The binder covered a patch of a sulfurtransferase where helices carrying phenylalanines, lysines and an arginine met a loop with a glycine and a histidine. This surface offered aromatic rings to pack against, positive charges to pair with and backbone groups open to hydrogen bonding.

Target sequence: MNLELDQDGHLVDYTIWNPEVAQELAKSLDLELTDWHFEVLAAVRQFYQQFGHSPATRPLIKFLMKTVSPEINNAVLQQQFNTGLVARHLSRLAGIPKPANCL

Starting minibinder, 82 residues: NNYPMSLSDRDDVEVFIATTAIILRENPKDPDAPRMQREQDEFKRRIANARSRREVMRLYDAHMAKYQAWVRKLHARARARQ

Predicted structure:
């Protein structure tokens, strides 16, 4: 699969995202995406559609708690997405740009 | 404020306020940033004094429309610089 990615490894064209694209991106995290992961990623994409930018960590977690599940917190996301860089990697897997001022 | 917002509505307002604040902080030189800061401050004031859910939703929608128009300009300006 040929994906056009920017210099940070994020999808250039948000509109071509689909579950196959997300699974390809997840390989770099040694992660197989489940239905629950896709519920989270759909919510991340909903945020981007509504606000026009990728979410920083605090707005991200609050939005996910309401939209997906109240049990969501940073530790749950780190564990489930196999990453210590939650905001960056959830945005990458959701096919939206790298959040501003994140590593 | 005579109207206590539900937890759900309060969370929506807080996410929006925080999101706008972040964008303002990250774009301090944007020509529309001073205006958007004033719109944000007015939004916060009006939400705090809202008397009904219908008024909260009206204020939220009006501010969201202004915010979204601004974000479209930010994206267009960023593309022009590249």
């Amino acid at each position: 699969m040929n994906l056009e990615l920017d210099q940070d490894g994020h999808l250039v064209d948000y509109t071509i995202w689909n579950p196959e694209v997300a699974q390809e991106l997840a390989k770099s995290l040694d992660l197989e995406l489940t239905d629950w992961h896709f519920e989270v990623l759909a919510a991340v994409r909903q945020f981007y559609q509504q606000f026009g930018h990728s979410p920083a960590t605090r707005p991200l977690i609050k939005f996910l708690m309401k939209t997906v599940s109240p049990e969501i917190n940073n530790a749950v996301l780190q564990q489930q997405f196999n990453t210590g860089l939650v905001a960056r990697h959830l945005s990458r897997l959701a096919g939206i740009p790298k959040p501003a001022n994140c590593l | 404020n005579n109207y206590p917002m539900s937890l759900s509505d309060r969370d929506d307002v807080e996410v929006f306020i925080a999101t706008t604040a972040i964008i303002l902080r990250e774009n301090p030189k944007d020509p529309d940033a001073p205006r958007m800061q004033r719109e944000q401050d007015e939004f916060k004031r009006r939400i705090a004094n809202a008397r009904s859910r219908r008024e909260v939703m009206r204020l939220y929608d009006a501010h969201m429309a202004k915010y979204q128009a601004w974000v479209r300009k930010l994206h267009a300006r960023a593309r022009a610089r590249q």

At the start, the binder's helix 1 ran from target Lys66 and Lys62 past Phe51 to His53, Ala100 and Asn101, while its helix 3 lay along target Gln50, Phe51 and Gly52. All structures and effects described here came from computation, not from experiment. Each candidate carried one replacement in the binder and was compared with the baseline, the best design up to that point.

Replacing glutamine 68 with methionine reduced predicted binding. Gln68, on helix 3, had hydrogen bonded to the backbone of target Gln50. Methionine cannot donate such a bond, which may explain the loss, although the candidate could not be placed reliably on the target.

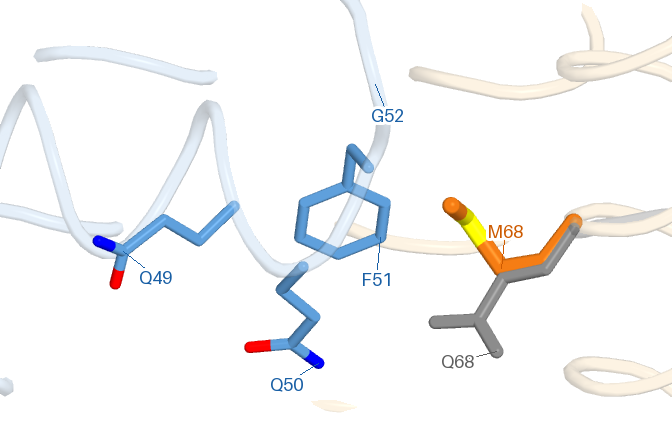
Glutamine 68 to methionine, overlaid on the baseline pose, with the old side chain gray, the new one orange and target Gln50, Phe51 and Gly52 blue. Here and below, any dashes link polar atoms that lie close in one sampled model; the text follows the consensus of the predictions, so the two can differ.

Changing threonine 19 to leucine was expected to give a weaker binder. Thr19, on helix 1, had rested against target Phe51 and His53. No dependable pose emerged, but leucine may have been too bulky for the space beside those rings.

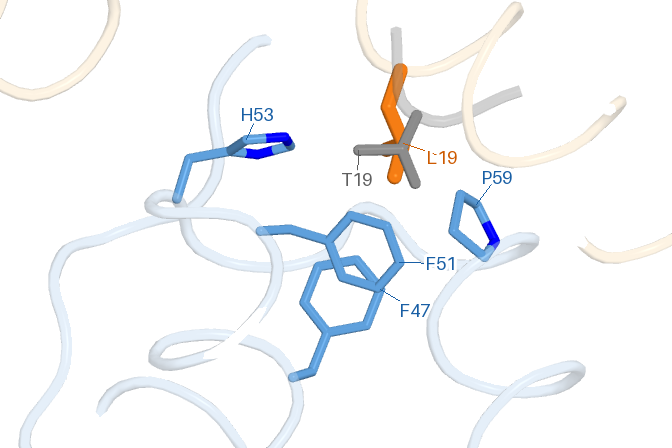
Threonine 19 to leucine, near target Phe47, Phe51 and His53.

With valine 15 changed to tyrosine, predicted binding was reduced. Val15 had packed against target Phe51 and Lys62. A large phenol ring plausibly crowded a site suited to a compact hydrophobic group, though its placement remained uncertain.

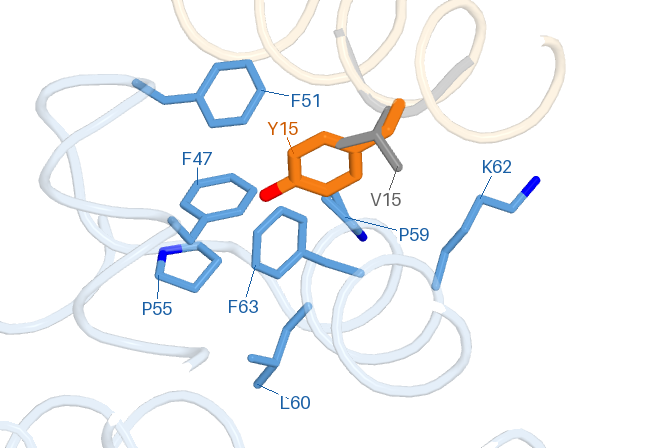
Valine 15 to tyrosine, overlaid on the baseline pose near target Phe51 and Lys62.

The replacement of isoleucine 23 with methionine lowered predicted binding. Ile23 had leaned on target His53 from helix 1. The new complex was too uncertain to interpret, but a longer, more flexible side chain may have fitted poorly there.

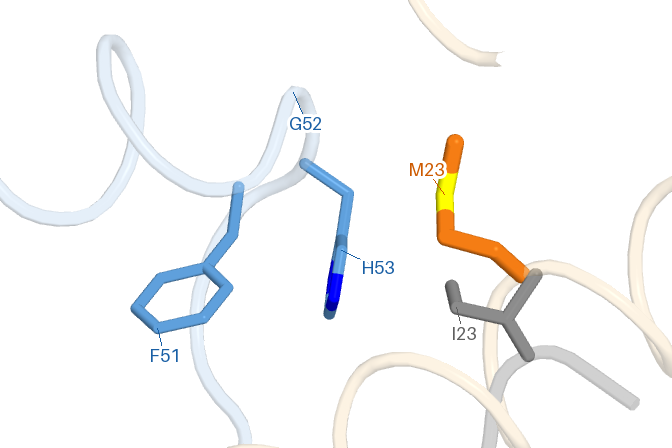
Isoleucine 23 to methionine, near target Phe51, Gly52 and His53.

Aspartate 12 to glutamate gave a candidate expected to be a weaker binder. Asp12 had lain against target Lys66 and formed a salt bridge with it. The charge was preserved, so the extra length was the likely cause, though there was no trustworthy pose to check.

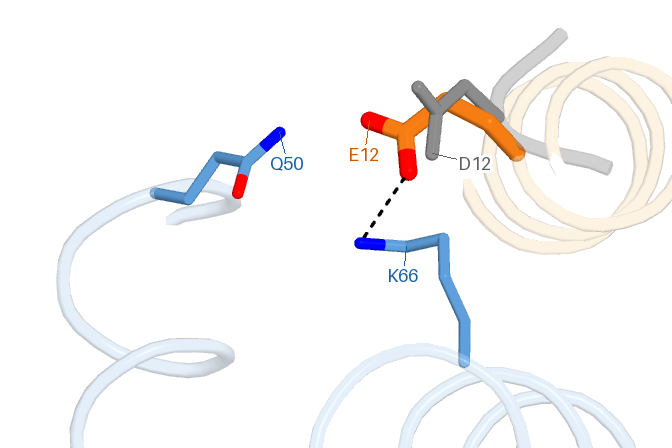
Aspartate 12 to glutamate, near target Gln50 and Lys66.

Predicted binding fell on changing glutamate 26 to leucine. Glu26 had touched target Ala100 and hydrogen bonded to Asn101. The candidate's position was unresolved, but a hydrocarbon side chain could not have kept that polar link to the loop.

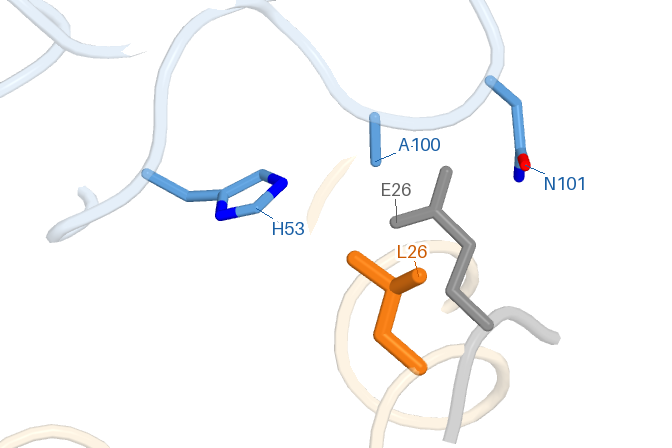
Glutamate 26 to leucine, near target His53, Ala100 and Asn101.

Valine 71 to leucine reduced predicted binding. Val71, on helix 3, had sat against target Gly52. Glycine lets a helix approach closely, and the longer leucine perhaps hindered this, although the modelling gave no firm arrangement.

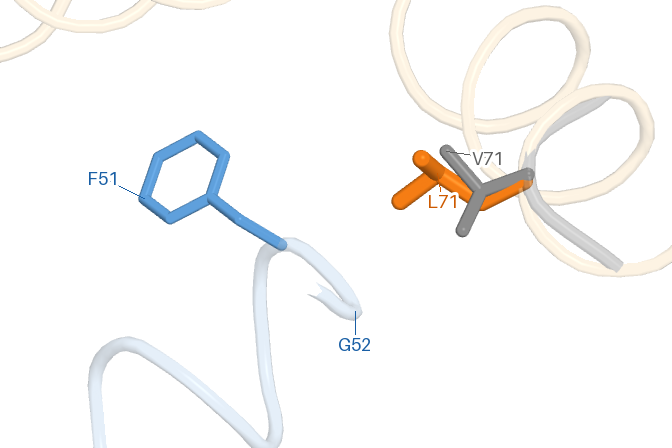
Valine 71 to leucine, overlaid on the baseline pose near target Phe51 and Gly52.

The candidate with histidine 75 changed to serine was expected to bind more weakly. His75 had covered target Gly52 and hydrogen bonded to its backbone. Serine was probably too short to do the same, but its contacts could not be established.

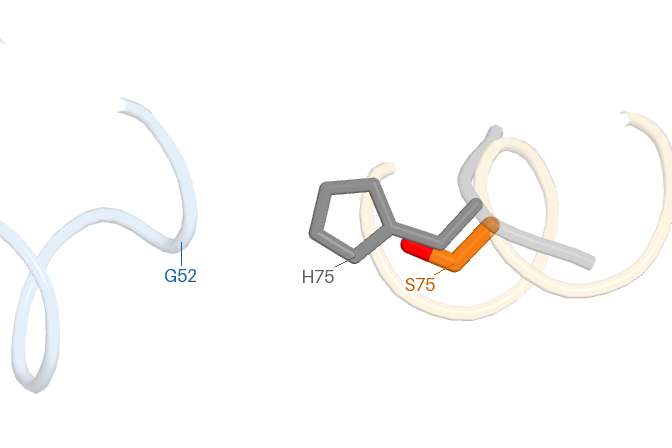
Histidine 75 to serine, beside target Gly52.

Changing serine 8 to threonine lowered predicted binding, leaving the starting design as the baseline. Ser8 had hydrogen bonded to target Lys66. Threonine retains a hydroxyl, and without a reliable pose the contacts did not explain the result.

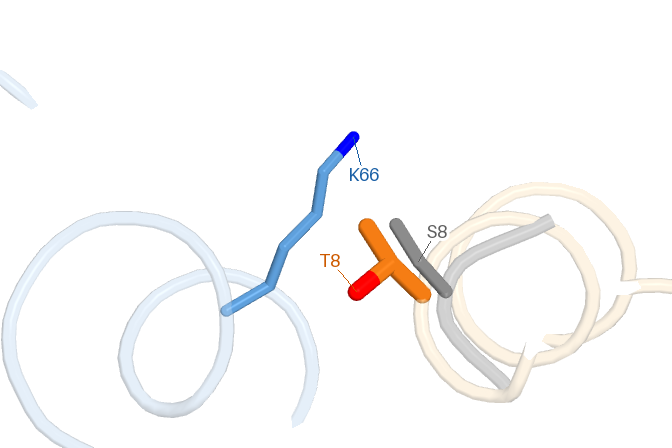
Serine 8 to threonine, beside target Lys66.

Isoleucine 23 to valine greatly improved predicted binding and became the baseline. Both residues packed against target His53, so the contacts alone did not account for the gain. Given the methionine result, a shorter side chain may have let helix 1 settle more comfortably against the loop.

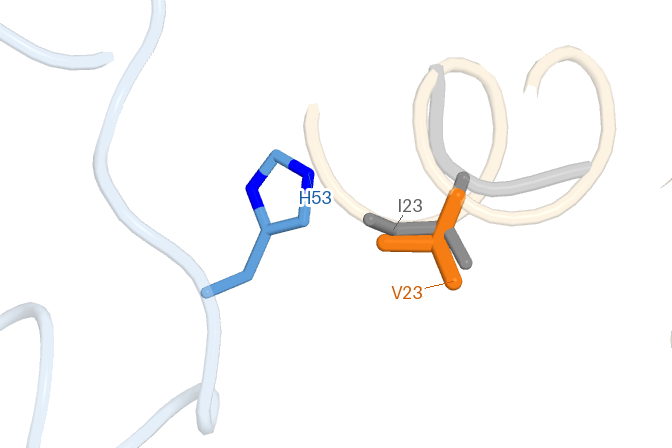
Isoleucine 23 to valine, beside target His53.

Alanine 18 to glutamate was expected to make a stronger binder and was carried forward. Ala18 had only grazed target Pro59, whereas Glu18 packed against Pro59 and Arg58 and formed a salt bridge with the arginine. Reaching this positive charge apparently outweighed the loss of a salt bridge between binder Asp11 and target Lys62.

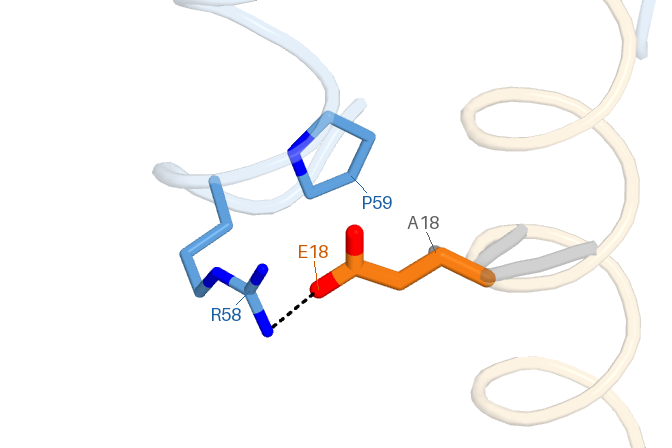
Alanine 18 to glutamate, near target Arg58 and Pro59.

Predicted binding dropped sharply when tyrosine 67 was changed to leucine. Tyr67, on helix 3, had both packed against target Phe51 and hydrogen bonded to its backbone. Leucine lacks the ring and the hydroxyl, and either loss may have mattered. The candidate had no convincing placement on the target.

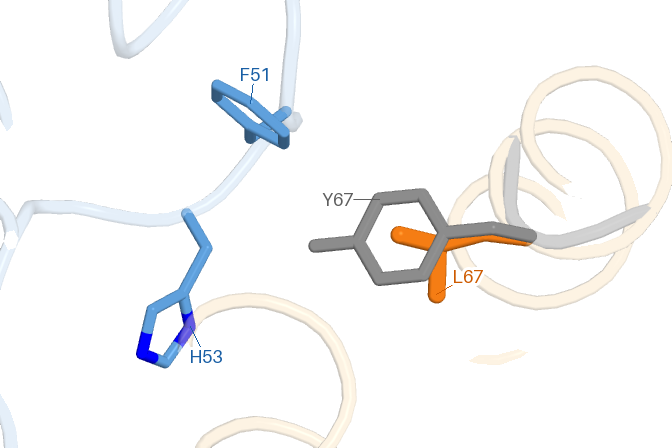
Tyrosine 67 to leucine, overlaid on the baseline pose near target Phe51 and His53.

Serine 8 to tyrosine left predicted binding essentially unchanged and was not kept. The hydrogen bonds from Ser8 to target Lys66 gave way to a glancing contact. This suggested that they contributed little in this baseline, and that threonine's earlier penalty may have had another cause.

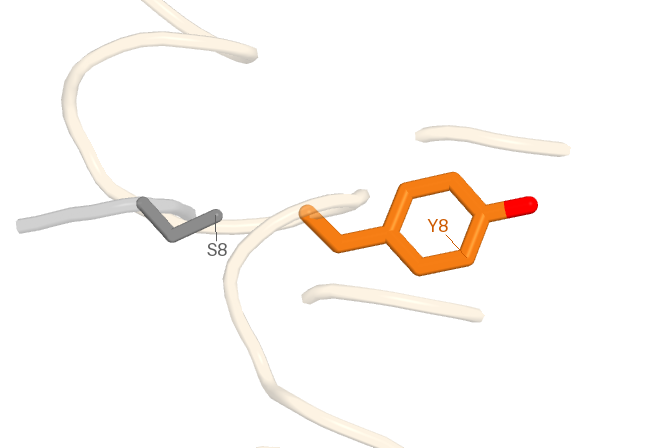
Serine 8 to tyrosine, with the old binder overlaid on the new pose and no target residue near enough to draw.

Changing aspartate 11 to leucine improved predicted binding, and the replacement joined the baseline. Asp11 by then scarcely reached target Lys62, while Leu11 packed against Lys62 and Lys66, presumably along their hydrocarbon stems. Binder Val15 gained contact with target Phe47 and Pro59, binder Glu18 shifted its packing from Arg58 and Pro59 to Lys62, and binder Ser8 lost a hydrogen bond to Lys66. The benefit may therefore have come partly from a resettling of helix 1.

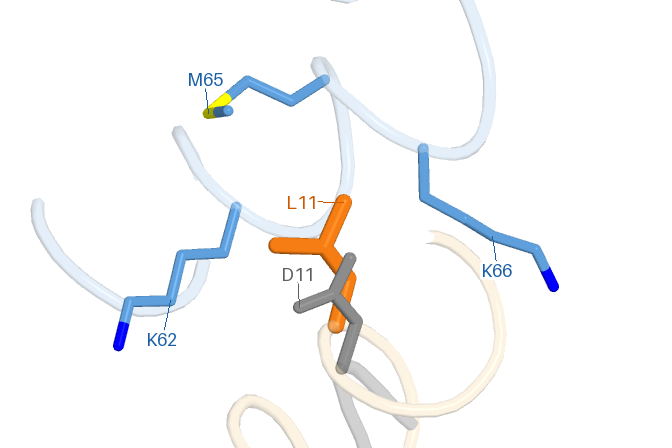
Aspartate 11 to leucine, near target Lys62, Met65 and Lys66.

A weaker binder was expected from glutamine 68 to asparagine. The shorter amide lost the hydrogen bond to the backbone of target Gln50, and binder Met64 also lost contact with that residue. Together with the methionine result, this implied that position 68 needed both glutamine's reach and its polar tip.

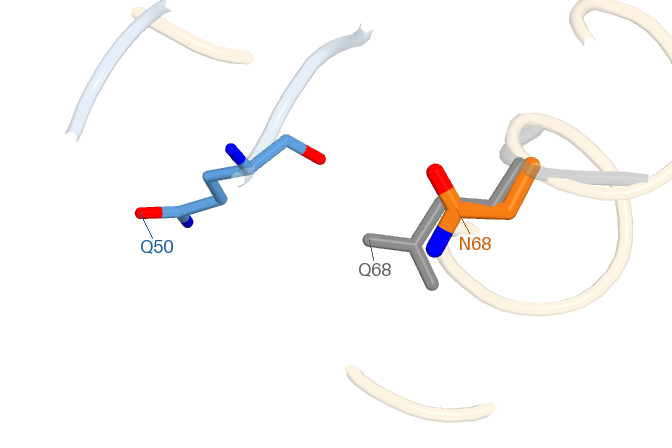
Glutamine 68 to asparagine, beside target Gln50.

Valine 23 to histidine reduced predicted binding. His23 kept the packing against target His53 and added a hydrogen bond to it, but binder Glu26 lost its own bond to that residue. The larger ring seemed to displace an existing partner for no net benefit.

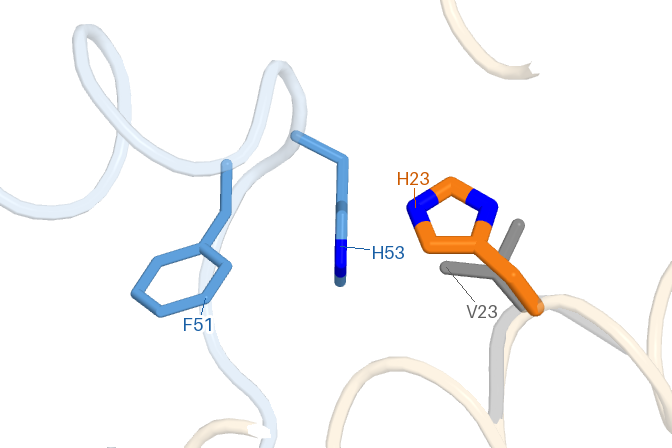
Valine 23 to histidine, near target Phe51 and His53.

Predicted binding was about the same after changing glutamate 14 to aspartate, and the baseline kept Glu14. Asp14 preserved the salt bridge to target Lys62 and also packed against it. At target Lys66, binder Ser8 regained a hydrogen bond while binder Asp12 lost its packing. Either acid appeared adequate at position 14.

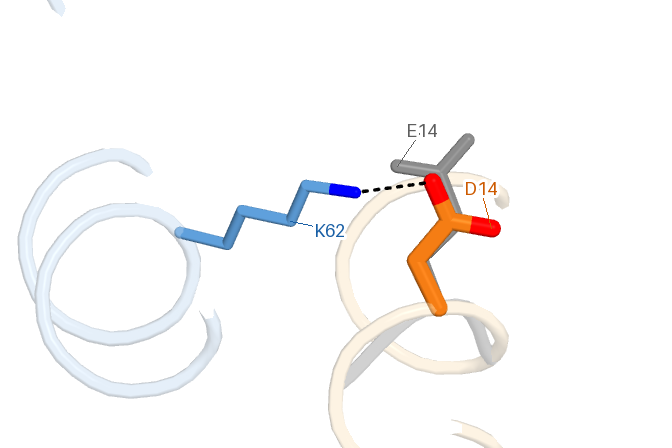
Glutamate 14 to aspartate, beside target Lys62.

With valine 23 changed to lysine, the candidate was expected to be a much weaker binder. Lys23 still touched target His53, and new contacts joined binder Tyr67 to His53 and binder Ile22 to target Ala56. However, binder Leu11 came away from target Lys62, and binder Val15 from target Phe47 and Pro59. The long, charged side chain probably disturbed the seating of helix 1.

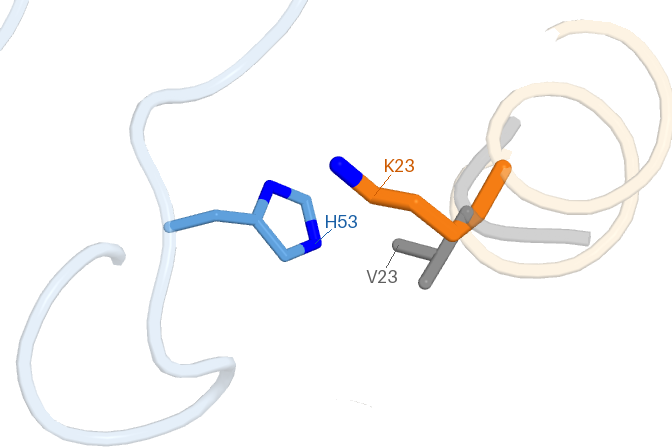
Valine 23 to lysine, beside target His53.

Glutamate 18 to leucine greatly reduced predicted binding. Glu18 had formed salt bridges with target Arg58 and Lys62, whereas Leu18 lay against target Ala42 and Gln46 in a different pose of the binder. The charge pairing had likely helped to fix the binder's orientation.

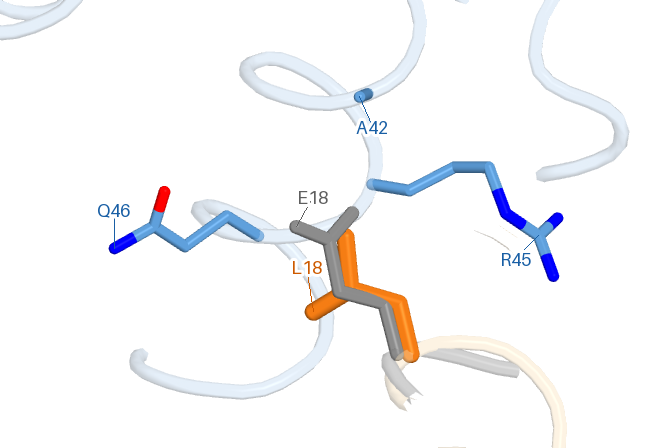
Glutamate 18 to leucine, with the old binder overlaid on the new pose near target Ala42, Arg45 and Gln46.

The best design combined isoleucine 23 to valine, alanine 18 to glutamate and aspartate 11 to leucine, and was expected to be a far stronger binder than the start. Its interface was modelled with confidence.

Final sequence: NNYPMSLSDRLDVEVFIETTAIVLRENPKDPDAPRMQREQDEFKRRIANARSRREVMRLYDAHMAKYQAWVRKLHARARARQ

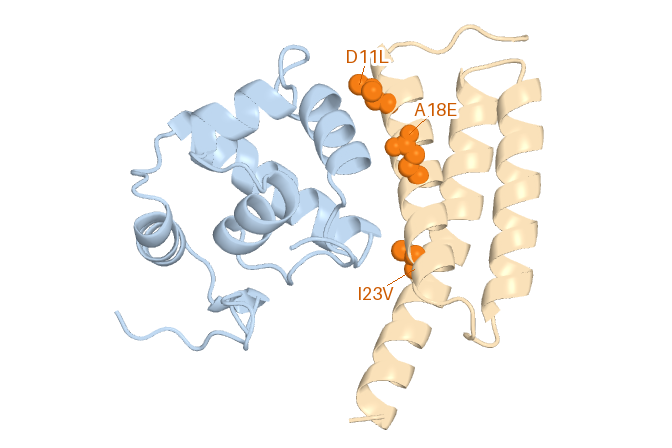
The final complex, with the target pale blue, the binder pale orange and binder Leu11, Glu18 and Val23 as orange spheres.

The predictions favored compact side chains where helix 1 met the target's rings: Val15 against target Phe47, Phe51, Pro59 and Phe63, Thr19 against Phe47 and Phe51, and Val23 against His53. Beside these they favored acids facing the target's positive charges, with Asp12 at Lys66, either acid at position 14 for Lys62, and Glu18 at Arg58 and Lys62. Position 11 did better with leucine lying along the target's lysines, and position 26 with glutamate, which in the best design hydrogen bonded to target His53.

On helix 3, the predictions favored side chains able to reach and hydrogen bond to the target's backbone from Gln50 to Gly52, namely Tyr67, Gln68 and His75, with the small Val71 over the glycine. They argued against longer side chains at binder positions 12, 15, 19, 23 and 71, and against shortening or removing the polar groups on helix 3. The largest predicted losses came from leucine in place of Tyr67 or Glu18, and from lysine in place of Val23.